Study Questions: A Minibinder for an HPt Domain-Containing Protein

The target is an HPt domain-containing protein from an unclassified member of the Bacteroidota.

Target sequence: METETKHINLSYLSQISGGSKDFELEMMQMFIDQIPDAITNLGIAVDSKDWDRVRAISHKAKSSVGIFGMNEIKDNLFFIEKNAKELSNLDEIKTVFDKTKKLIDEAMEELKNQINS

Starting binder, the first reference: DKKIEEIEEKKDELERRVKKLFKEADDFDLEEKERIYDNLMGKLRNAIESEDKDGIEEVLDALLFIVRFLESVDPDEKEELERFIRKIKRKLE

This is the structural model for those sequences.
């Protein structure tokens, strides 16, 4: 039985794959394998106020979440990227990052459920 | 839009490079590679025709993500395609 998803939307991935479950599962697994390190490094960069690295990491992570329809996460990463680049609203970046990390953890659980279903 | 017209001019080259890379890749069978290629290029064509900048960026991001999965392809060719895609993305800005 398919579980309800709150943070992901797999319709784009399904359209690309033409219904190839093997391809879809491999893409989901690649995300799960790679995103924890990216988020850890983003957190370190935010805490050390390394804004160029914050920009670079959030930019790459934003691209990675798009294929899975993670729209709120994508918007938050865009906020982090834009403000790190412009050196604006810097005191909000940590707050948005903490929220986004929690959302990404939840999205990863949704993906793991899809893989095991 | 001049930005989208420039991307349309590069569309054929992008299609040729992606097709070449997918043909070399052993990570999926032939039918899967053709289906994924056709679906992605169809989405790109539709986004360009409708002047949908967000849709174009979505396809380019999906390509970058998928290309990282293709472990059987020459790393230099992979890097060259990734750089070409990123150049196109910057024109959308």
């Amino acid at each position: 039985m398919e579980t309800e998803t709150k943070h992901i939307n797999l319709s784009y991935l399904s359209q690309i794959s033409g219904g190839s479950k093997d391809f879809e599962l491999e893409m989901m697994q690649m995300f799960i394998d790679q995103i924890p390190d990216a988020i850890t490094n983003l957190g370190i960069a935010v805490d050390s106020k390394d804004w160029d690295r914050v920009r670079a990491i959030s930019h790459k992570a934003k691209s990675s979440v798009g294929i899975f329809g993670m729209n709120e996460i994508k918007d938050n990463l865009f906020f982090i990227e834009k403000n790190a680049k412009e050196l604006s609203n810097l005191d909000e970046i940590k707050t948005v990052f903490d929220k986004t990390k929690k959302l990404i953890d939840e999205a990863m659980e949704e993906l793991k459920n899809q893989i095991n279903s | 839009d001049k930005k989208i017209e420039e991307i349309e001019e590069k569309k054929d080259e992008l299609e040729r490079r992606v097709k070449k890379l997918f043909k070399e890749a052993d990570d999926f069978d032939l039918e899967e590679k053709e289906r994924i290629y056709d679906n992605l290029m169809g989405k790109l064509r539709n986004a360009i025709e409708s002047e949908d900048k967000d849709g174009i960026e979505e396809v380019l991001d999906a390509l970058l993500f998928i290309v990282r999965f293709l472990e059987s392809v020459d790393p230099d060719e992979k890097e060259e395609l990734e750089r070409f895609i990123r150049k196109i993305k910057r024109k959308l800005e």

All structures and outcomes here are computed: a model predicts each interface and scores it, and nothing has been measured.

Isoleucine 36 sits on the binder's second helix, with its side chain against target Phe23. What happens in a mutant with the swap isoleucine 36 to arginine?

Result: a large predicted loss, so the reference stays as it is. The model finds no placement it trusts for the new side chain, so there are no new contacts to read. A likely reason is that a long, charged group is a poor substitute for a greasy one beside an aromatic ring.

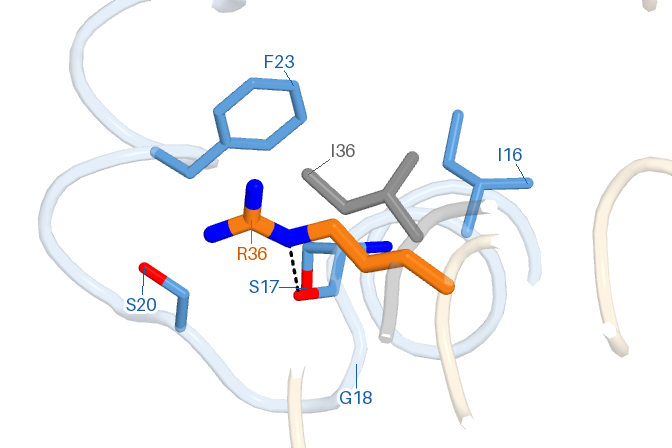
Close-up of isoleucine 36 to arginine, with the old side chain gray, the new one orange, and target residues Ile16, Ser17, Gly18, Ser20 and Phe23 blue. Only one of the repeated predictions is pictured each time, with dashes for its possible hydrogen bonds; the text follows the consensus of the predictions, so the two can differ.

The next mutant carries two swaps on the third helix: isoleucine 66 to leucine and arginine 68 to proline. Isoleucine 66 rests on target Phe23. Arginine 68 hydrogen-bonds to target Gln34 and Ser64, though it also lies near the like-charged Lys60. Does the pair help?

Result: the mutant is predicted to bind more weakly, and the reference is unchanged. Leucine 66 still meets Phe23 and adds Met27, while proline 68 holds no lasting contact with the target. Proline's side chain cannot form the hydrogen bonds that arginine made, which may explain the loss, but the swaps were not tested apart.

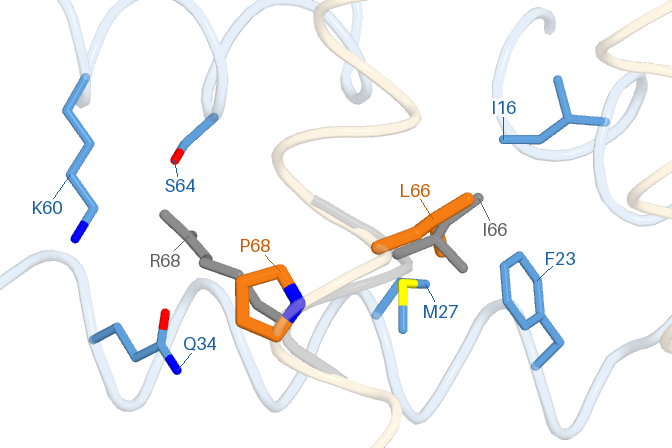
Close-up of isoleucine 66 to leucine and arginine 68 to proline, with target residues Ile16, Phe23, Met27, Gln34, Lys60 and Ser64.

Phenylalanine 65, also on the third helix, lies among target Met27, Met30, Phe31, Ser64, Ile67 and Phe68. What does the swap phenylalanine 65 to tyrosine do, adding a single hydroxyl to the ring?

Result: predicted affinity is higher, and this mutant becomes the new reference. Tyrosine 65 keeps most of the packing and gains hydrogen bonds from its side chain to the backbone of Met27 and Phe31. The probable benefit is a ring that stays in greasy surroundings while its hydroxyl finds polar partners.

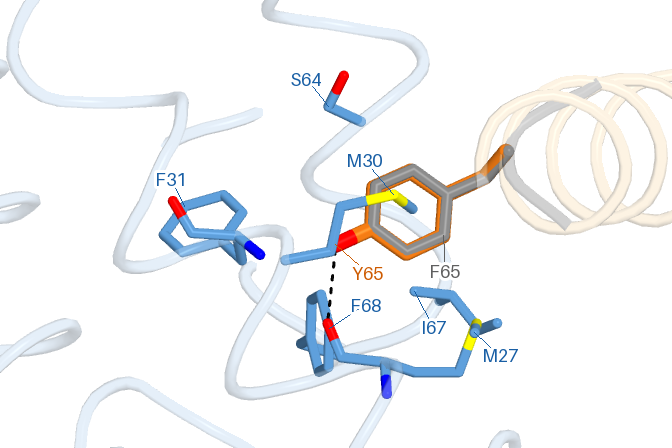
Close-up of phenylalanine 65 to tyrosine, with target residues Met27, Met30, Phe31, Ser64, Ile67 and Phe68.

Now two swaps are made together in the new reference: serine 50 to glutamate and aspartate 61 to threonine. Serine 50, on the second helix, has no lasting contact with the target. Aspartate 61, on the third, sits against target Ser63. How does the double mutant fare?

Result: a large predicted gain, and the double mutant is carried forward as the reference. Glutamate 50 still touches nothing on the target. Threonine 61 hydrogen-bonds to Ser63 and also packs against Ile67. Elsewhere, phenylalanine 28 reaches Asp22 and isoleucine 36 reaches Ser17, while glutamate 58 leaves Tyr12. Threonine is uncharged and has a methyl group that could suit Ile67, so the contacts point toward position 61, but no mutant separates the two swaps.

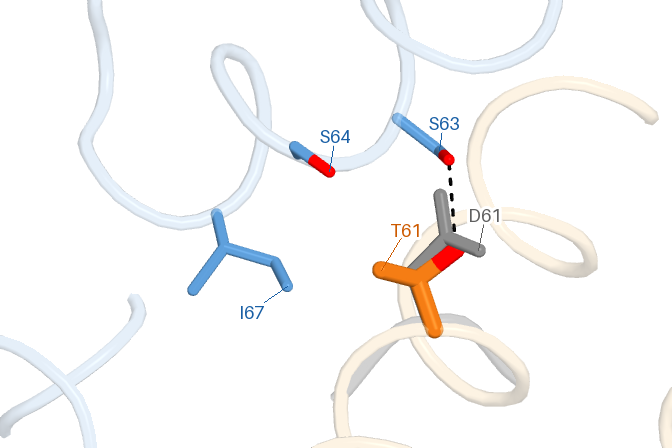
Close-up of aspartate 61 to threonine, with the old binder laid onto the new pose and target residues Ser63, Ser64 and Ile67.

Lysine 23 lies on the first helix, without a steady target contact. Does the swap lysine 23 to serine matter?

Result: no real change is predicted, and the reference stays. Serine 23 makes no target contact either, which fits a position away from the interface.

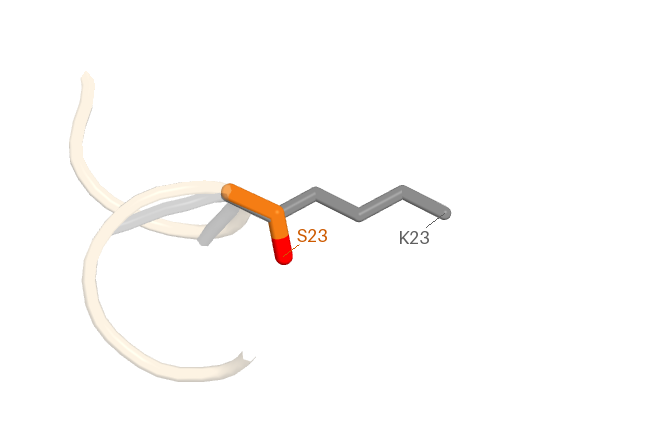
Close-up of lysine 23 to serine, where no target residue is close enough to be drawn.

Glutamate 71 is in a loop after the third helix and also lacks a steady contact. What if its charge is reversed by the swap glutamate 71 to lysine?

Result: predicted affinity is about level with the reference, which is kept. Lysine 71 touches nothing on the target, so even a reversed charge seems to have little to act on.

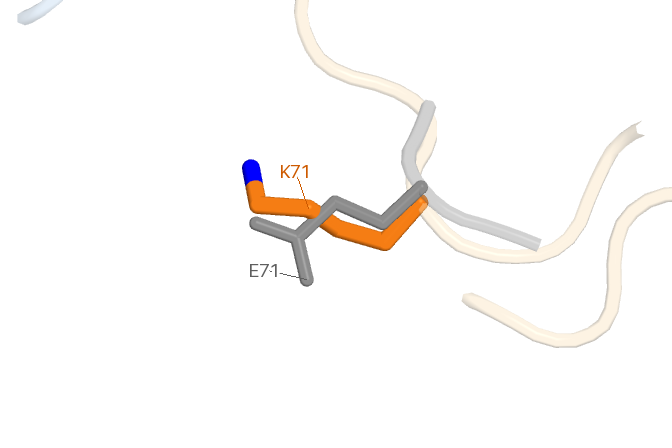
Close-up of glutamate 71 to lysine, where no target residue is close enough to be drawn.

Alanine 62, on the third helix, makes only light contact with target Ile16, Met27 and Ile67. Can it take a small polar group, in the swap alanine 62 to serine?

Result: the mutant is predicted to bind about as well as the reference, which remains in place. Serine 62 has the same light contacts plus one with Tyr12, while glutamate 57 loses its packing on His59. Serine is barely larger than alanine, which probably explains why it is tolerated.

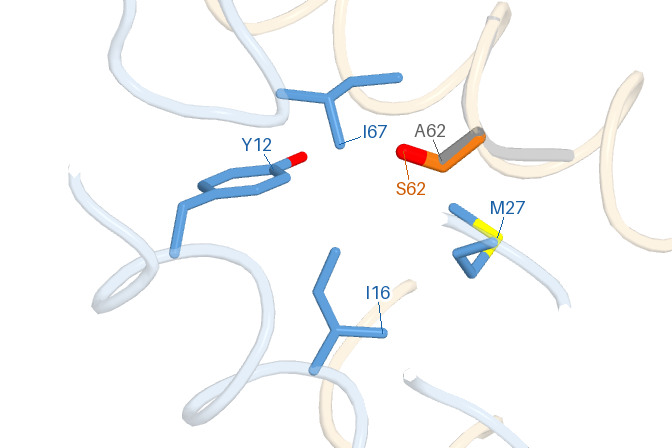
Close-up of alanine 62 to serine, with target residues Tyr12, Ile16, Met27 and Ile67.

Glutamate 32, on the second helix, hydrogen-bonds to target Ser20 and packs on it. Target Asp22, which is negatively charged, is nearby. Would the swap glutamate 32 to arginine exploit that?

Result: a large predicted loss; the reference holds. Arginine 32 does form a salt bridge with Asp22, and it keeps both contacts with Ser20. Its own contacts therefore do not explain the result. Other residues lose some of theirs: phenylalanine 28 leaves Asp22, tyrosine 65 leaves Phe31 and phenylalanine 69 leaves Met27. A new salt bridge does not guarantee a better prediction.

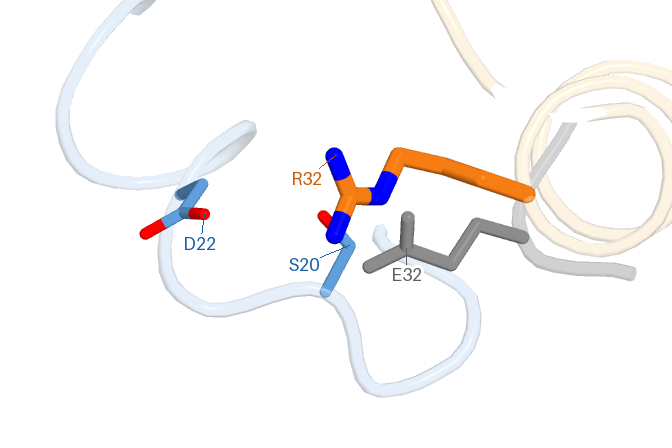
Close-up of glutamate 32 to arginine, with target residues Ser20 and Asp22.

Lysine 43, on the second helix, lies along target Tyr12, Gln15 and Ile16 and hydrogen-bonds to Gln15. What does a large aromatic do there, in the swap lysine 43 to tryptophan?

Result: predicted affinity is much lower, so the swap is dropped. Tryptophan 43 still packs on Tyr12 and Ile16 but loses Gln15 altogether, and glutamate 32 loses its hydrogen bond to Ser20. Tryptophan is bulky and lacks lysine's charge, so it is probably a poor stand-in beside a polar partner.

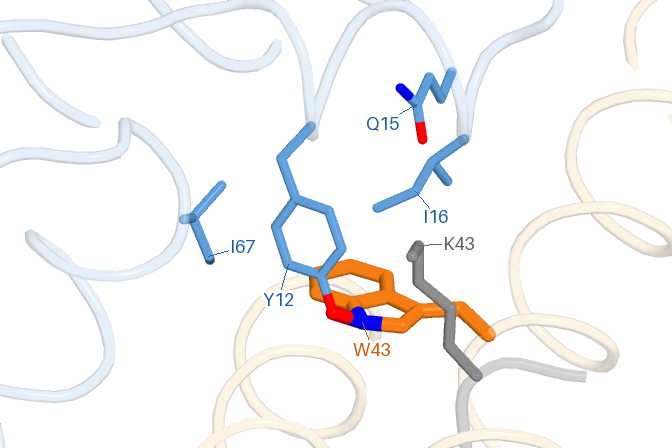
Close-up of lysine 43 to tryptophan, with target residues Tyr12, Gln15, Ile16 and Ile67.

The next mutant joins phenylalanine 28 to leucine with glutamate 71 to lysine, the swap already seen alone. Phenylalanine 28, in the loop before the second helix, packs on target Asp22 and Phe23; glutamate 71 has no steady contact. What is the combined effect?

Result: a predicted loss, leaving the reference in place. Leucine 28 only grazes Ser20 and Phe23, and lysine 71 lightly touches Glu26. Asparagine 39 also loses its contacts with Ile16. Since the position 71 swap alone changes little, the loss most likely comes from position 28, where leucine is smaller and has no aromatic ring to set against Phe23.

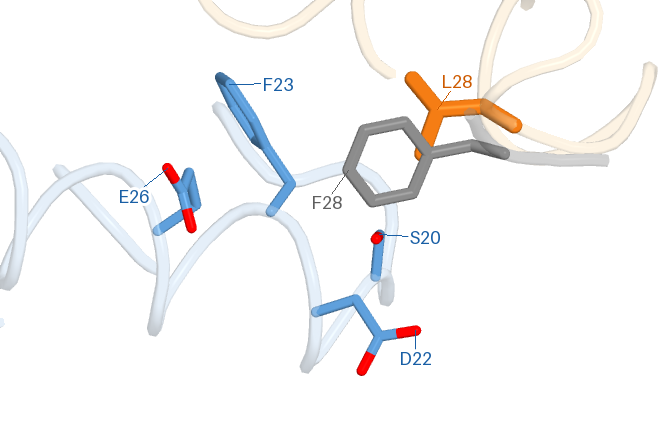
Close-up of phenylalanine 28 to leucine, with target residues Ser20, Asp22, Phe23 and Glu26.

Back at position 62, where alanine lightly touches target Ile16, Met27 and Ile67, what follows from the swap alanine 62 to glutamate?

Result: the mutant is predicted to bind far more weakly, and alanine stays in the reference. The model gives no trustworthy placement for glutamate 62. Serine was tolerated here, so the trouble is probably glutamate's greater size, its charge, or both, next to greasy target residues.

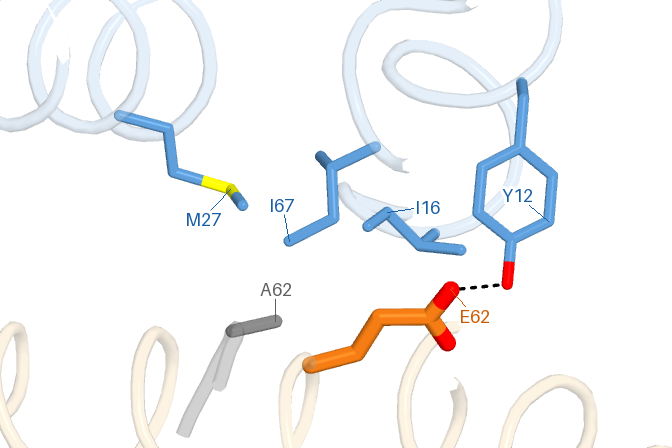
Close-up of alanine 62 to glutamate, with target residues Tyr12, Ile16, Met27 and Ile67.

Glutamate 57, on the third helix, hydrogen-bonds to target His59 and packs on it. Could an aromatic do the same job, in the swap glutamate 57 to tyrosine?

Result: predicted affinity is lower, and the reference is kept. Tyrosine 57 does keep both contacts with His59, so they cannot account for the loss. One change lies elsewhere: aspartate 54 loses its salt bridge with target Lys74, which may contribute.

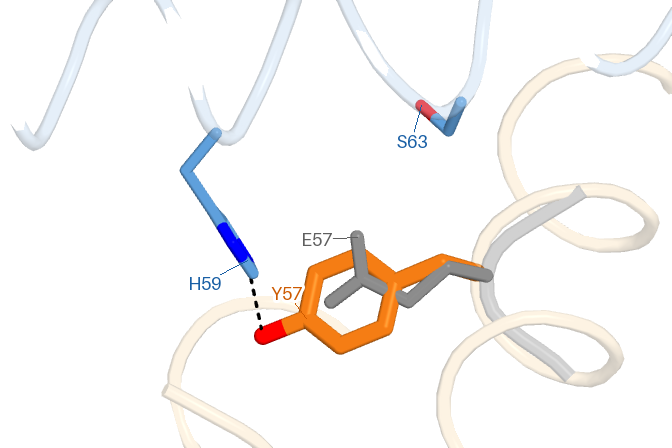
Close-up of glutamate 57 to tyrosine, with target residues His59 and Ser63.

Two swaps come together next: glutamate 32 to glutamine and alanine 62 to serine. Glutamate 32 hydrogen-bonds to target Ser20 and packs on it; alanine 62 has its light contacts with Ile16, Met27 and Ile67. Is glutamine, similar in size but uncharged, good enough?

Result: a predicted loss, with no change to the reference. Glutamine 32 only skims Gly18, Gly19 and Ser20, and its hydrogen bond is gone. Serine 62 stays lightly placed, and phenylalanine 28 again leaves Asp22. Serine 62 alone made no real difference, so glutamine 32 is the likelier cause, perhaps through the missing hydrogen bond.

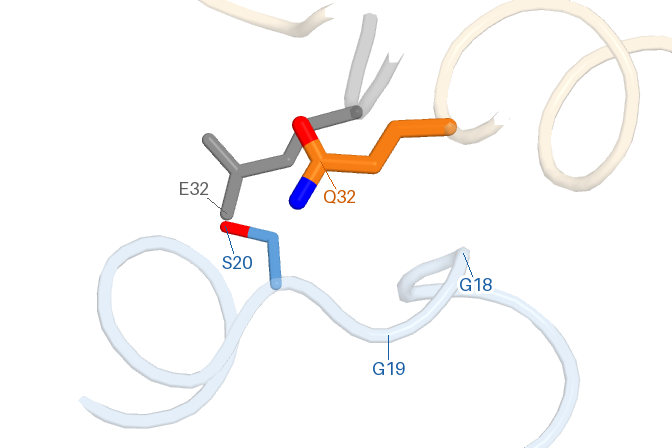
Close-up of glutamate 32 to glutamine, with target residues Gly18, Gly19 and Ser20.

Lysine 43 packs on target Tyr12, Gln15 and Ile16 and hydrogen-bonds to Gln15. If tryptophan is too different, what about keeping the positive charge, in the swap lysine 43 to arginine?

Result: the mutant is predicted to bind more weakly, so lysine remains. Arginine 43 keeps the hydrogen bond to Gln15 and the packing on Tyr12 and Ile16, but no longer packs on Gln15. As with tryptophan, glutamate 32 loses its hydrogen bond to Ser20. Charge alone seems insufficient; arginine's bulkier end group may fit less well.

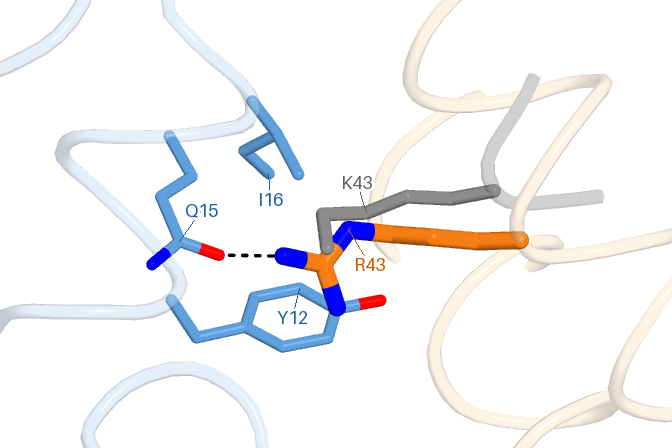
Close-up of lysine 43 to arginine, with target residues Tyr12, Gln15 and Ile16.

Phenylalanine 69, near the end of the third helix, packs on target Phe23, Glu26, Met27 and Met30. A hydroxyl helped at position 65; does it help here, in the swap phenylalanine 69 to tyrosine?

Result: a predicted loss, and the reference stands. Tyrosine 69 keeps Phe23 and Glu26 but gives up both methionines. The added polar group is probably unwelcome in such greasy surroundings.

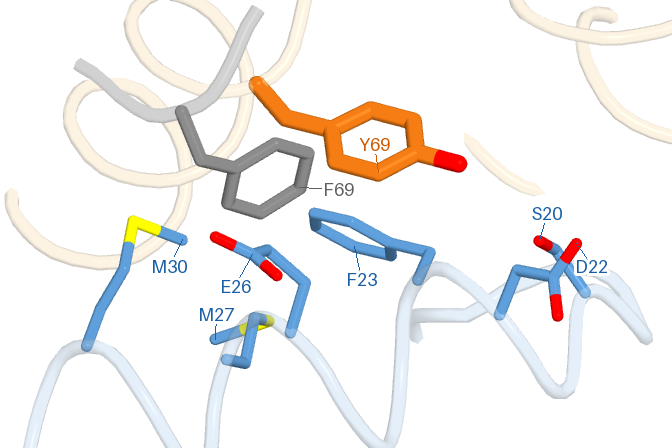
Close-up of phenylalanine 69 to tyrosine, with target residues Ser20, Asp22, Phe23, Glu26, Met27 and Met30.

The same swap, phenylalanine 69 to tyrosine, now joins threonine 61 to glycine. Threonine 61 hydrogen-bonds to target Ser63 and packs on Ser63 and Ile67; phenylalanine 69 has the contacts just described. What does the pair do?

Result: a large predicted loss, and the reference is not replaced. Glycine 61 merely brushes Ser63. Tyrosine 69 now hydrogen-bonds to Glu26 and keeps both methionines, but loses Phe23. The loss is larger than with tyrosine 69 alone, which suggests that glycine adds to the harm, plausibly because it has no side chain to make threonine's contacts.

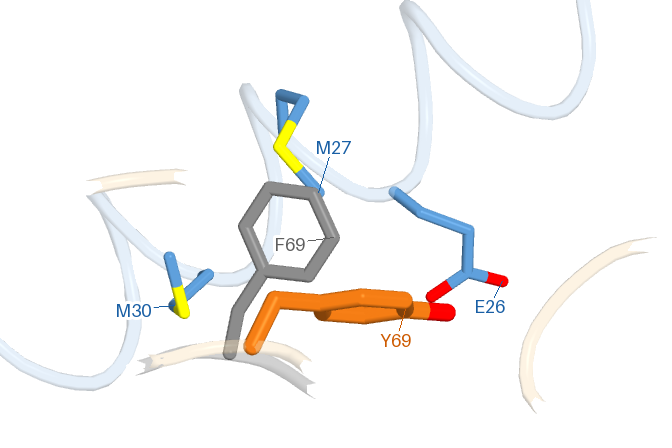
Close-up of phenylalanine 69 to tyrosine, with the old binder laid onto the new pose and target residues Glu26, Met27 and Met30.

The best design overall is therefore the starting binder with tyrosine 65, glutamate 50 and threonine 61, and its predicted gain over the start is large.

Final sequence: DKKIEEIEEKKDELERRVKKLFKEADDFDLEEKERIYDNLMGKLRNAIEEEDKDGIEEVLTALLYIVRFLESVDPDEKEELERFIRKIKRKLE

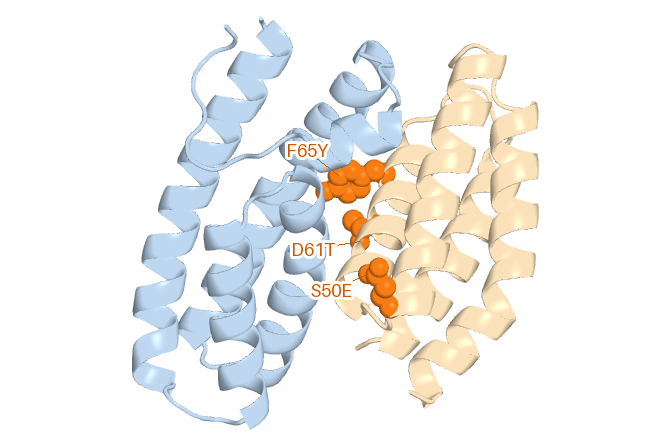
The whole final complex, with the target pale blue, the binder pale orange, and the side chains that differ from the start shown as orange spheres.

What does this target want from a binder? Around target Phe23, the predictions favor greasy side chains: phenylalanine at 28 and 69, and isoleucine at 36, where arginine does badly. Near target Met27 and Phe31, they favor tyrosine at 65, an aromatic ring with a hydroxyl that finds polar partners. The same hydroxyl is unfavorable at 69, so each site has to be judged by its own surroundings.

Polar positions are just as particular. The predictions favor glutamate at 32 by target Ser20, lysine at 43 by Gln15, and glutamate at 57 by His59, even over replacements that keep some or all of the local contacts. At 61, threonine looks suited to Ser63 and Ile67, though its gain came together with glutamate 50. Arginine 68 appears useful for its hydrogen bonding, but its replacement was tested only alongside another swap.

Position 62 calls for a small side chain: alanine or serine, not glutamate. Positions 23 and 71, away from the interface, tolerate the swaps tried. What the predictions advise against is charge or bulk forced into greasy contacts, and trust in one new bond when the rest of the interface may shift.